A leucine on a helix of the target, a bacterial DUF1659 domain-containing protein, was the landmark of this site: both helices of a 71-residue minibinder met over it. From that helix, the site continued across neighbouring strands that mix hydrophobic and charged side chains.

Target sequence: MTLDEAIAELTQRISAASASSVVRITRVSGEEATIRAYAPIADENAIKEATVDLTLQLLTSEGLDVQVLVYDIETSLPPEE

Starting binder: SPNPYVGWTPEEKVAKIQELLRQIIPLRAEVIRKAAEARASGSPAQAAEVLRLFKEVLDLYFDKRYALIAQ

This is the structural model for those sequences.
């Protein structure tokens, strides 16, 4: 699976776990990215549980380092789209 | 979760990020190594240990991001 395919799948899982979430993608290389999920604090654990197995599989089986980080949307609103 | 790094100076935040990276790097390498062992053995117990260790790495990444936010 490619980095862009991994980002798309993780973004879908984040949206399913937190309908109110806003995601921002930072691509560091062809093999590394950070997904910042801005969501209600109550959704943080749901987002982590929805993504942990895939991020582990990506790291260990695909060599893709994709971090999903959750921020409280009430205190860390993303600056722009 | 409350951000523990509110009020820290930029220098203190940088030092904390470096400390967290010193912990993250060897644990991440251990996750990769143990995952290869679990795949070779097919052991569900070894796979569960890999997931447990990976969750420790994720907790450190989350803590690192809080230090960055407080900048």
């Amino acid at each position: 699976m490619t980095l862009d395919e991994a980002i798309a799948e993780l973004t879908q899982r984040i949206s399913a776990a937190s309908a109110s979430s806003v995601v921002r993608i930072t691509r560091v290389s062809g093999e590394e990215a950070t997904i910042r999920a801005y969501a209600p604090i109550a959704d943080e654990n749901a987002i982590k549980e929805a993504t942990v197995d895939l991020t582990l599989q990506l790291l260990t089986s695909e060599g893709l380092d994709v971090q999903v980080l959750v921020y409280d949307i009430e205190t860390s609103l993303p600056p722009e789209e | 979760s409350p951000n523990p790094y509110v009020g820290w100076t930029p220098e203190e935040k940088v030092a904390k990020i470096q400390e967290l990276l010193r912990q993250i790097i060897p644990l991440r390498a251990e996750v990769i190594r143990k995952a290869a062992e679990a795949r070779a053995s097919g052991s569900p117990a070894q796979a569960a240990e890999v997931l447990r260790l990976f969750k420790e790495v994720l907790d450190l990444y989350f803590d690192k991001r809080y230090a960055l936010i407080a900048q």

Every structure and every statement about binding here came from prediction, and none from measurement.

The landmark was target Leu59, contacted by Arg28 and Ile32 from the binder's first helix and Phe54 from its second. The second helix also ran past target Leu56 and Val52 and reached Gln67, Leu69 and Tyr71 on a strand. Each round changed the best design so far, and a change was carried forward only if predicted affinity increased.

## Round 1: Ile32Glu

Ile32, on the binder's first helix, rested against target Leu59. With Ile32Glu, predicted affinity decreased. The variant could not be placed reliably on the target, so its contacts are unknown, but a carboxylate is probably a poor partner for a leucine.

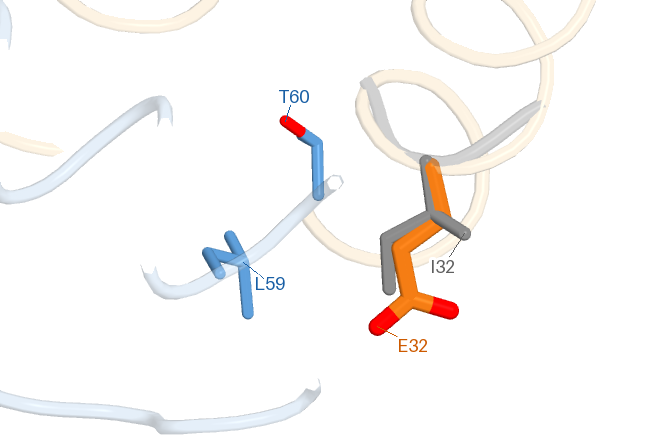
Ile32Glu overlaid on the earlier pose near target Leu59 and Thr60, with the old side chain gray, the new one orange and target residues blue. The close-ups each come from a single predicted structure, whose polar contacts are dashed; a bond that most other predictions lack is treated as absent in the text.

## Round 2: Arg65Phe

Arg65Phe replaced a second-helix arginine that lay across target Leu69 and Tyr71. Predicted affinity decreased, and no dependable binding geometry emerged. Although those neighbours might seem to invite a ring, the position may need a charged group.

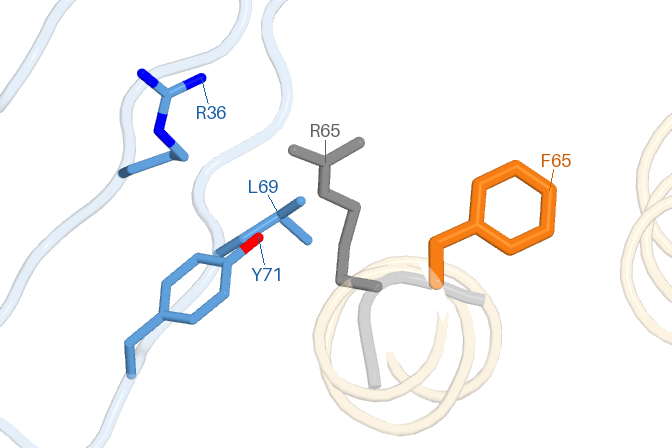
Arg65Phe superimposed on the earlier pose, with target Arg36, Leu69 and Tyr71.

## Round 3: Leu51Tyr

On the binder's second helix, Leu51 touched target Leu56. Changing it to tyrosine decreased predicted affinity and left the complex uncertain. A long, rigid ring may fit against the target helix less easily than a branched aliphatic chain.

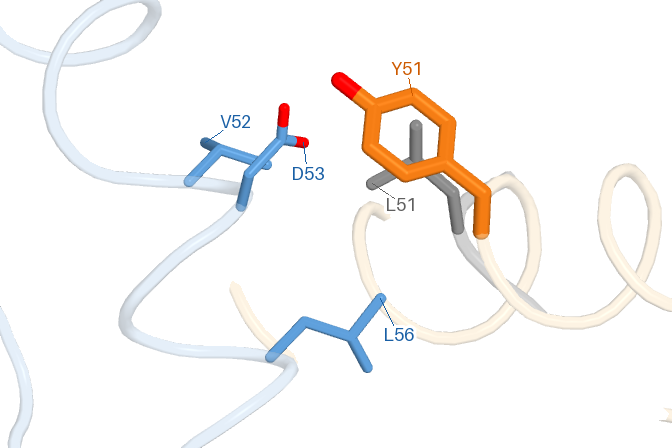
Leu51Tyr beside target Val52, Asp53 and Leu56.

## Round 4: Phe54His

Phe54His altered the binder ring that covered Val52, Thr55, Leu56 and Leu59 on the target helix. The result was a decrease in predicted affinity, without a trustworthy pose. Histidine is smaller and more polar, and probably matched this largely hydrophobic patch less well.

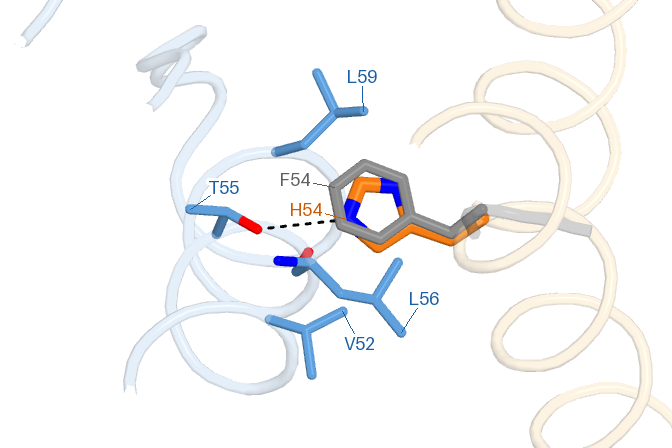
Phe54His among target Val52, Thr55, Leu56 and Leu59.

## Round 5: Phe54Val

Phe54Val offered the same patch on the target helix a small hydrophobic side chain. Predicted affinity decreased, and the new contacts were unresolved. Valine likely could not span the surface that the ring had covered.

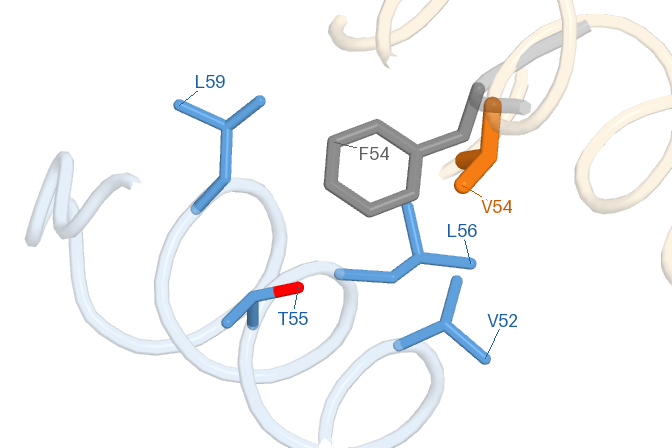
Phe54Val laid onto the earlier pose, with target Val52, Thr55, Leu56 and Leu59.

## Round 6: Phe54Ala

Phe54Ala left only a methyl group where the binder had reached from target Val52 to Leu59. This decreased predicted affinity and gave no reliable complex. Alanine suits helices well, so lost packing is a likelier cause than a disturbed backbone.

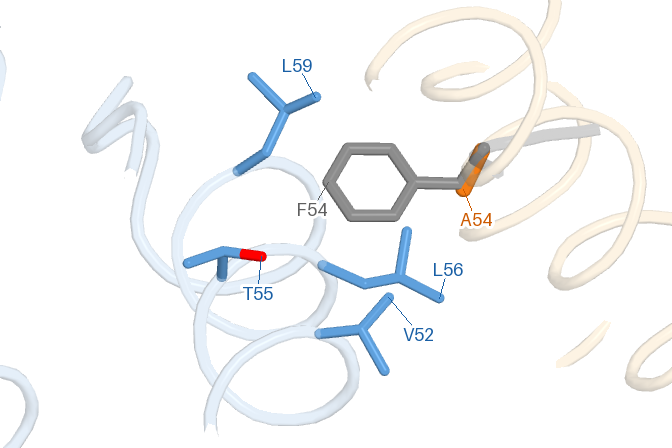
Phe54Ala overlaid on the earlier pose, facing target Val52, Thr55, Leu56 and Leu59.

## Round 7: Leu58Pro

Binder Leu58, midway along the second helix, leaned on target Val52. Predicted affinity decreased with Leu58Pro, and the binder's placement became doubtful. Proline lacks the backbone hydrogen that helical bonding requires, so it may have bent the helix as well as removing a contact.

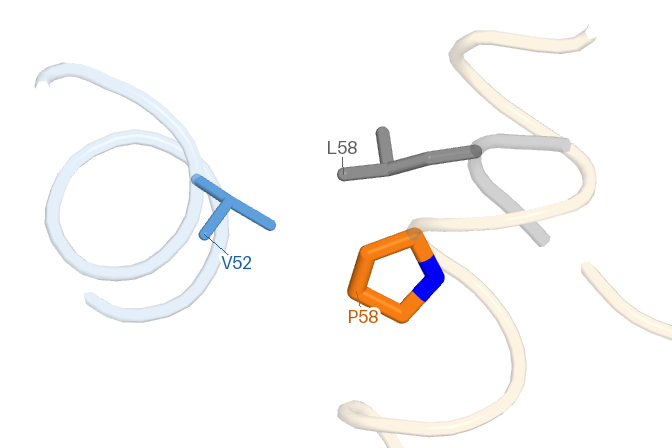
Leu58Pro next to target Val52.

## Round 8: Arg65Tyr

Arg65Tyr put a hydroxyl-bearing ring where the binder's arginine met target Leu69 and Tyr71. A decrease in predicted affinity followed, with no settled pose. A polar tip on a neutral ring apparently could not stand in for a charged side chain.

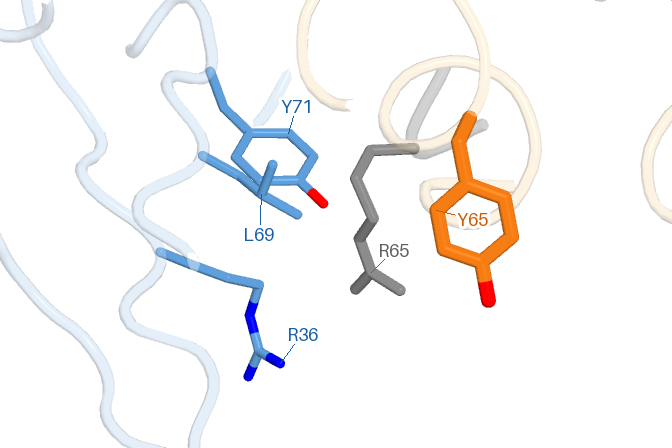
Arg65Tyr superimposed on the earlier pose near target Arg36, Leu69 and Tyr71.

## Round 9: Phe54Ile

Phe54Ile exchanged the ring over target Val52, Thr55, Leu56 and Leu59 for a bulky aliphatic group. Predicted affinity decreased. The modelled contacts were too uncertain to interpret, but the outcome suggests that a broad, flat shape mattered in addition to hydrophobicity.

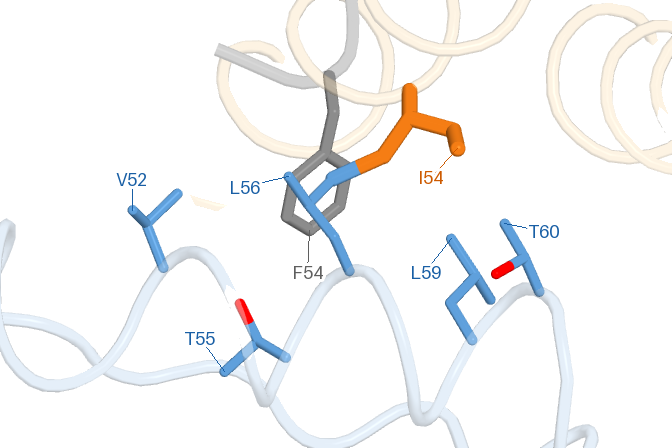
Phe54Ile with target Val52, Thr55, Leu56, Leu59 and Thr60.

## Round 10: Arg28Asp

Arg28, on the binder's first helix, lay against target Leu59 and formed a salt bridge with target Asp65. Reversing its charge with Arg28Asp decreased predicted affinity. No clear arrangement was found, though repulsion between the two aspartates is a plausible cause.

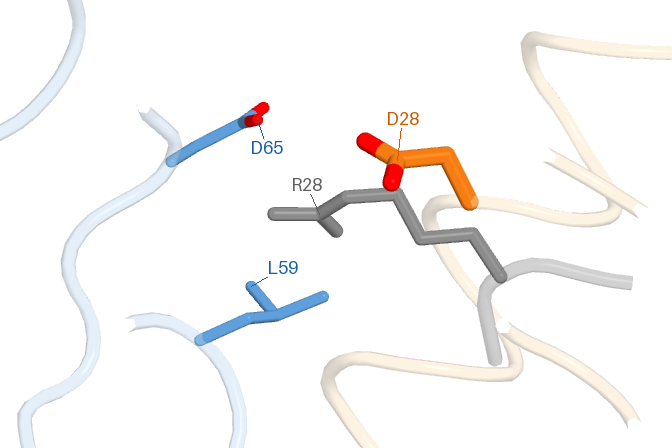
Arg28Asp near target Leu59 and Asp65.

## Round 11: Arg65Met

Arg65Met substituted a flexible, uncharged chain for the arginine alongside target Leu69 and Tyr71. Predicted affinity decreased, and the geometry remained in doubt. Taken with phenylalanine and tyrosine, methionine pointed to the loss of charge, more than ring shape, as the likely problem.

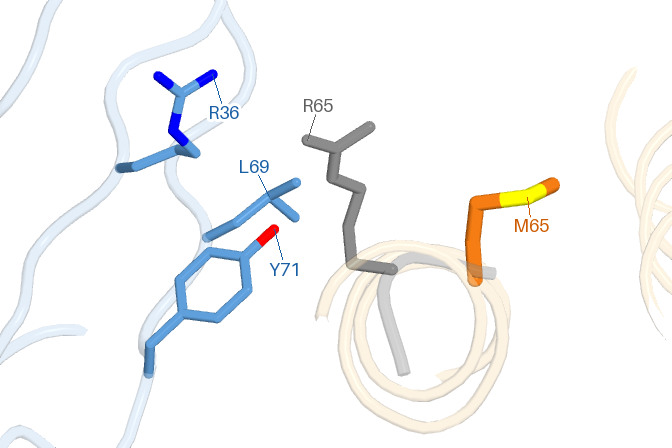
Arg65Met laid onto the earlier pose beside target Arg36, Leu69 and Tyr71.

## Round 12: Leu51Trp

Leu51Trp placed the largest side chain where the binder's leucine met target Leu56. The variant showed decreased predicted affinity and had no convincing pose. As with tyrosine, a rigid ring may have been hard to accommodate.

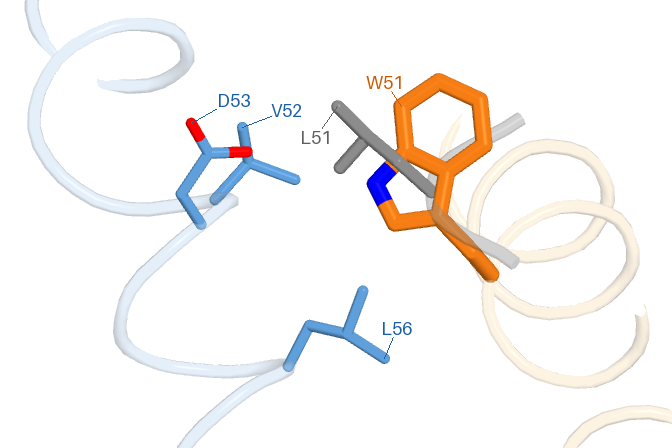
Leu51Trp facing target Val52, Asp53 and Leu56.

## Round 13: Phe54Tyr

Phe54Tyr added a hydroxyl to the binder ring lying on target Val52, Thr55, Leu56 and Leu59. Predicted affinity increased, and the change was carried forward.

Tyr54 still covered target Val52, Thr55 and Leu56, and it formed a hydrogen bond with Thr55. Its contact with Leu59 dropped out of this model, as did the one between binder Arg65 and target Leu69. Unlike the smaller replacements, tyrosine preserved the six-membered ring, and the added hydrogen bond probably accounted for the gain.

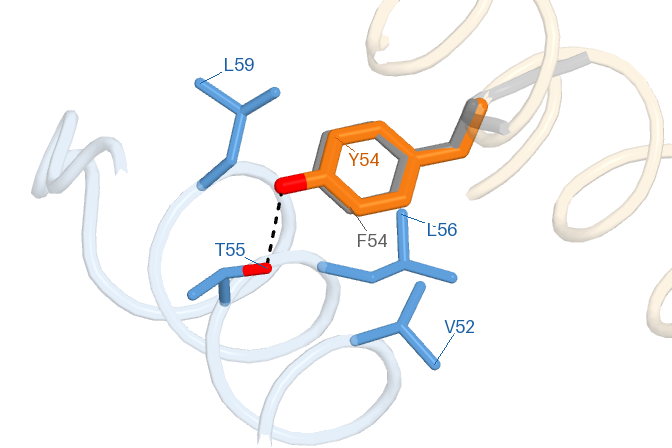
Phe54Tyr among target Val52, Thr55, Leu56 and Leu59.

## Round 14: Ile32Arg

In the design now carrying Tyr54, Ile32Arg replaced the isoleucine touching target Leu59. Predicted affinity decreased sharply, and the binder could not be positioned with confidence. Both charges had now fared poorly here, suggesting a need for nonpolar packing.

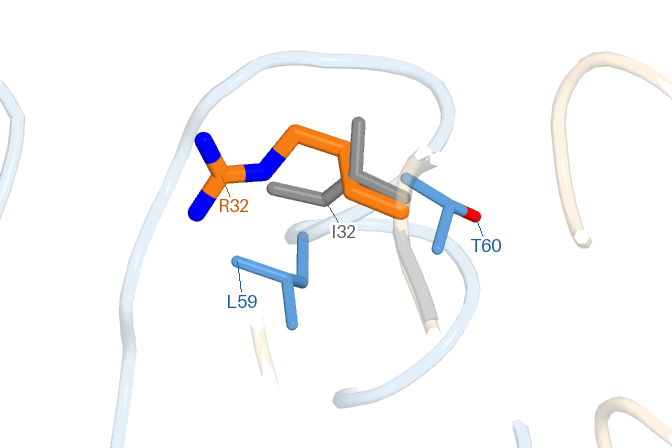
Ile32Arg overlaid on the earlier pose, with target Leu59 and Thr60.

## Round 15: Val31Asp

Val31, on the binder's first helix, only grazed target Leu56 and Thr60. Val31Asp brought a large decrease in predicted affinity and an unresolved complex. Such light contacts do not explain the loss; aspartate may have been costly to shield from water, or may have unsettled the binder's fold.

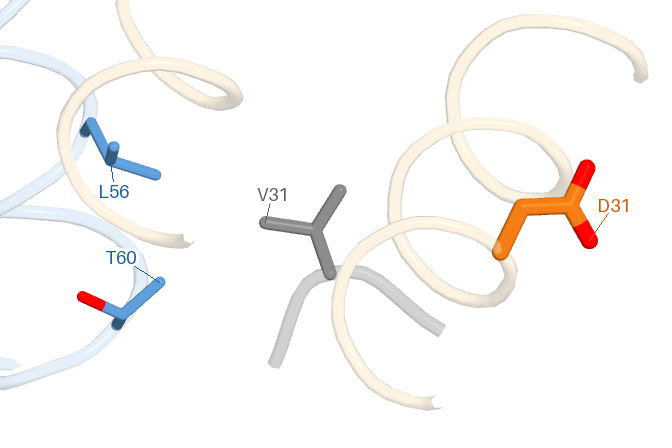
Val31Asp superimposed on the earlier pose near target Leu56 and Thr60.

## Round 16: Leu51His

Leu51His swapped the leucine against target Leu56 for a compact polar ring. Predicted affinity decreased greatly, leaving no reliable contacts to inspect. Since rings of different sizes all did worse, leucine's aliphatic shape was probably what suited this position.

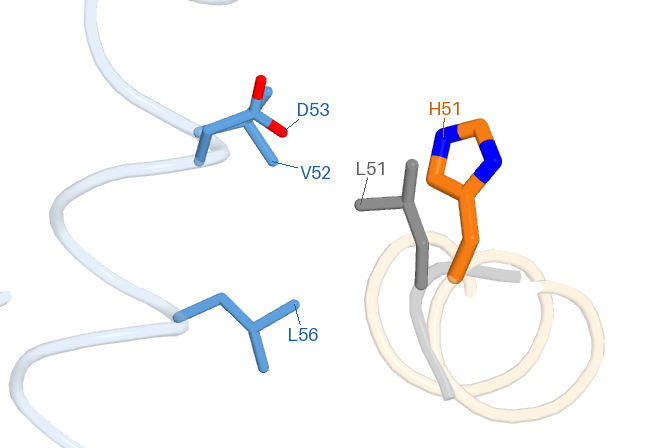
Leu51His laid onto the earlier pose, with target Val52, Asp53 and Leu56.

## Round 17: Arg28Trp

In the best design so far, binder Arg28 lay against target Leu59 and Asp65 and paired with the latter's charge. Arg28Trp decreased predicted affinity steeply. The pose was uncertain, but tryptophan cannot form a salt bridge, and its bulk may have added crowding.

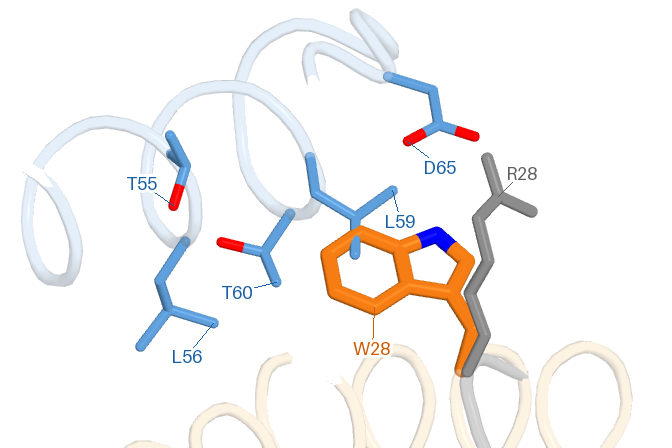
Arg28Trp overlaid on the earlier pose among target Thr55, Leu56, Leu59, Thr60 and Asp65.

## Round 18: Arg28Lys

Arg28Lys put a different positive side chain at the binder position contacting target Leu59 and Asp65. Predicted affinity increased greatly, and Lys28 joined Tyr54 in the best design so far.

Lysine touched the same residues and kept the salt bridge, so the contacts do not explain the size of the gain. Positive charge appeared important, given the aspartate and tryptophan results, and lysine's compact tip may have fitted better than arginine's broad one.

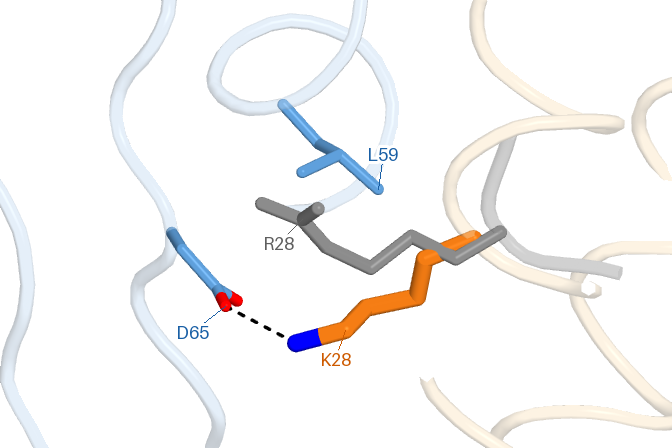
Arg28Lys beside target Leu59 and Asp65.

## Round 19: Arg65Asp

Arg65Asp reversed a charge on the binder's second helix. In the best design so far, this arginine formed a salt bridge with target Glu44, donated a hydrogen bond to the backbone of target Val70, and rested on Val70 and Tyr71. The change produced a large increase in predicted affinity and was kept.

The binder's new Asp65 paired with target Arg36, touched Leu69 and hydrogen-bonded to Tyr71. Elsewhere, binder Tyr61 gained packing and a hydrogen bond with the target's own Asp65, while binder Phe62 reached target Leu69. Either charge could thus find a salt-bridge partner, which the neutral replacements could not. The shorter aspartate may also have let the helix settle better against the strands.

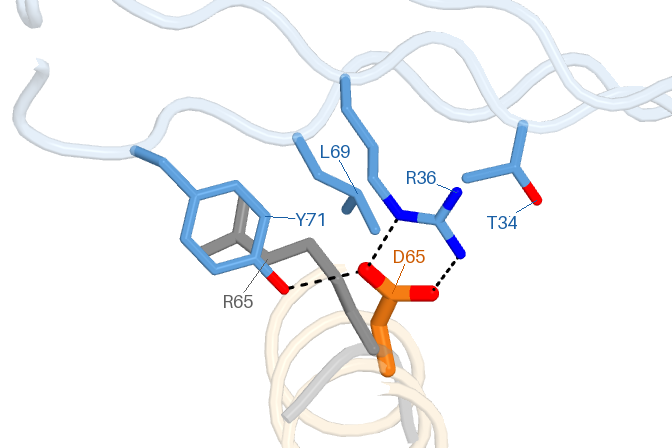
Arg65Asp with the old binder laid onto the new pose, near target Thr34, Arg36, Leu69 and Tyr71.

## What the predictions favored

The best design overall combined Phe54Tyr + Arg28Lys + Arg65Asp. Its predicted affinity was far above that of the start, and its interface was modelled with confidence.

Final binder: SPNPYVGWTPEEKVAKIQELLRQIIPLKAEVIRKAAEARASGSPAQAAEVLRLYKEVLDLYFDKDYALIAQ

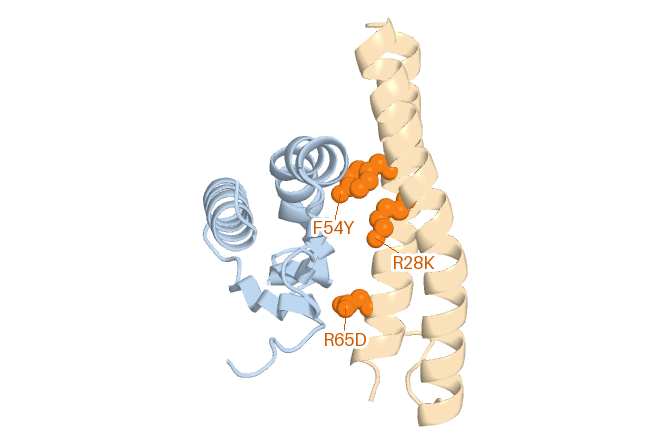
The whole final complex, with the target pale blue, the binder pale orange and the side chains that differ from the start as orange spheres.

Against the target helix, the predictions favored hydrophobic packing with a well-placed polar group. Tyrosine did best at binder position 54, where it finally covered target Val52, Thr55, Leu56 and Leu59 and hydrogen-bonded to Thr55. Around it, binder Ile32, Ala35 and Val50 supplied nonpolar contacts across target Leu56, Leu59 and Thr60.

Along the strands, they favored complementary charges: lysine at binder position 28 for target Asp65, and aspartate at binder position 65 for target Arg36. Binder Tyr61 met target Asp65 and Gln67, while binder Phe62, Tyr66 and Ile69 gathered around target Tyr71, although these positions were never varied.

The predictions disfavored smaller side chains at binder position 54, charge at 32, aspartate at 31, rings in place of Leu51, proline at 58, aspartate or tryptophan at 28, and uncharged hydrophobic or aromatic residues at 65.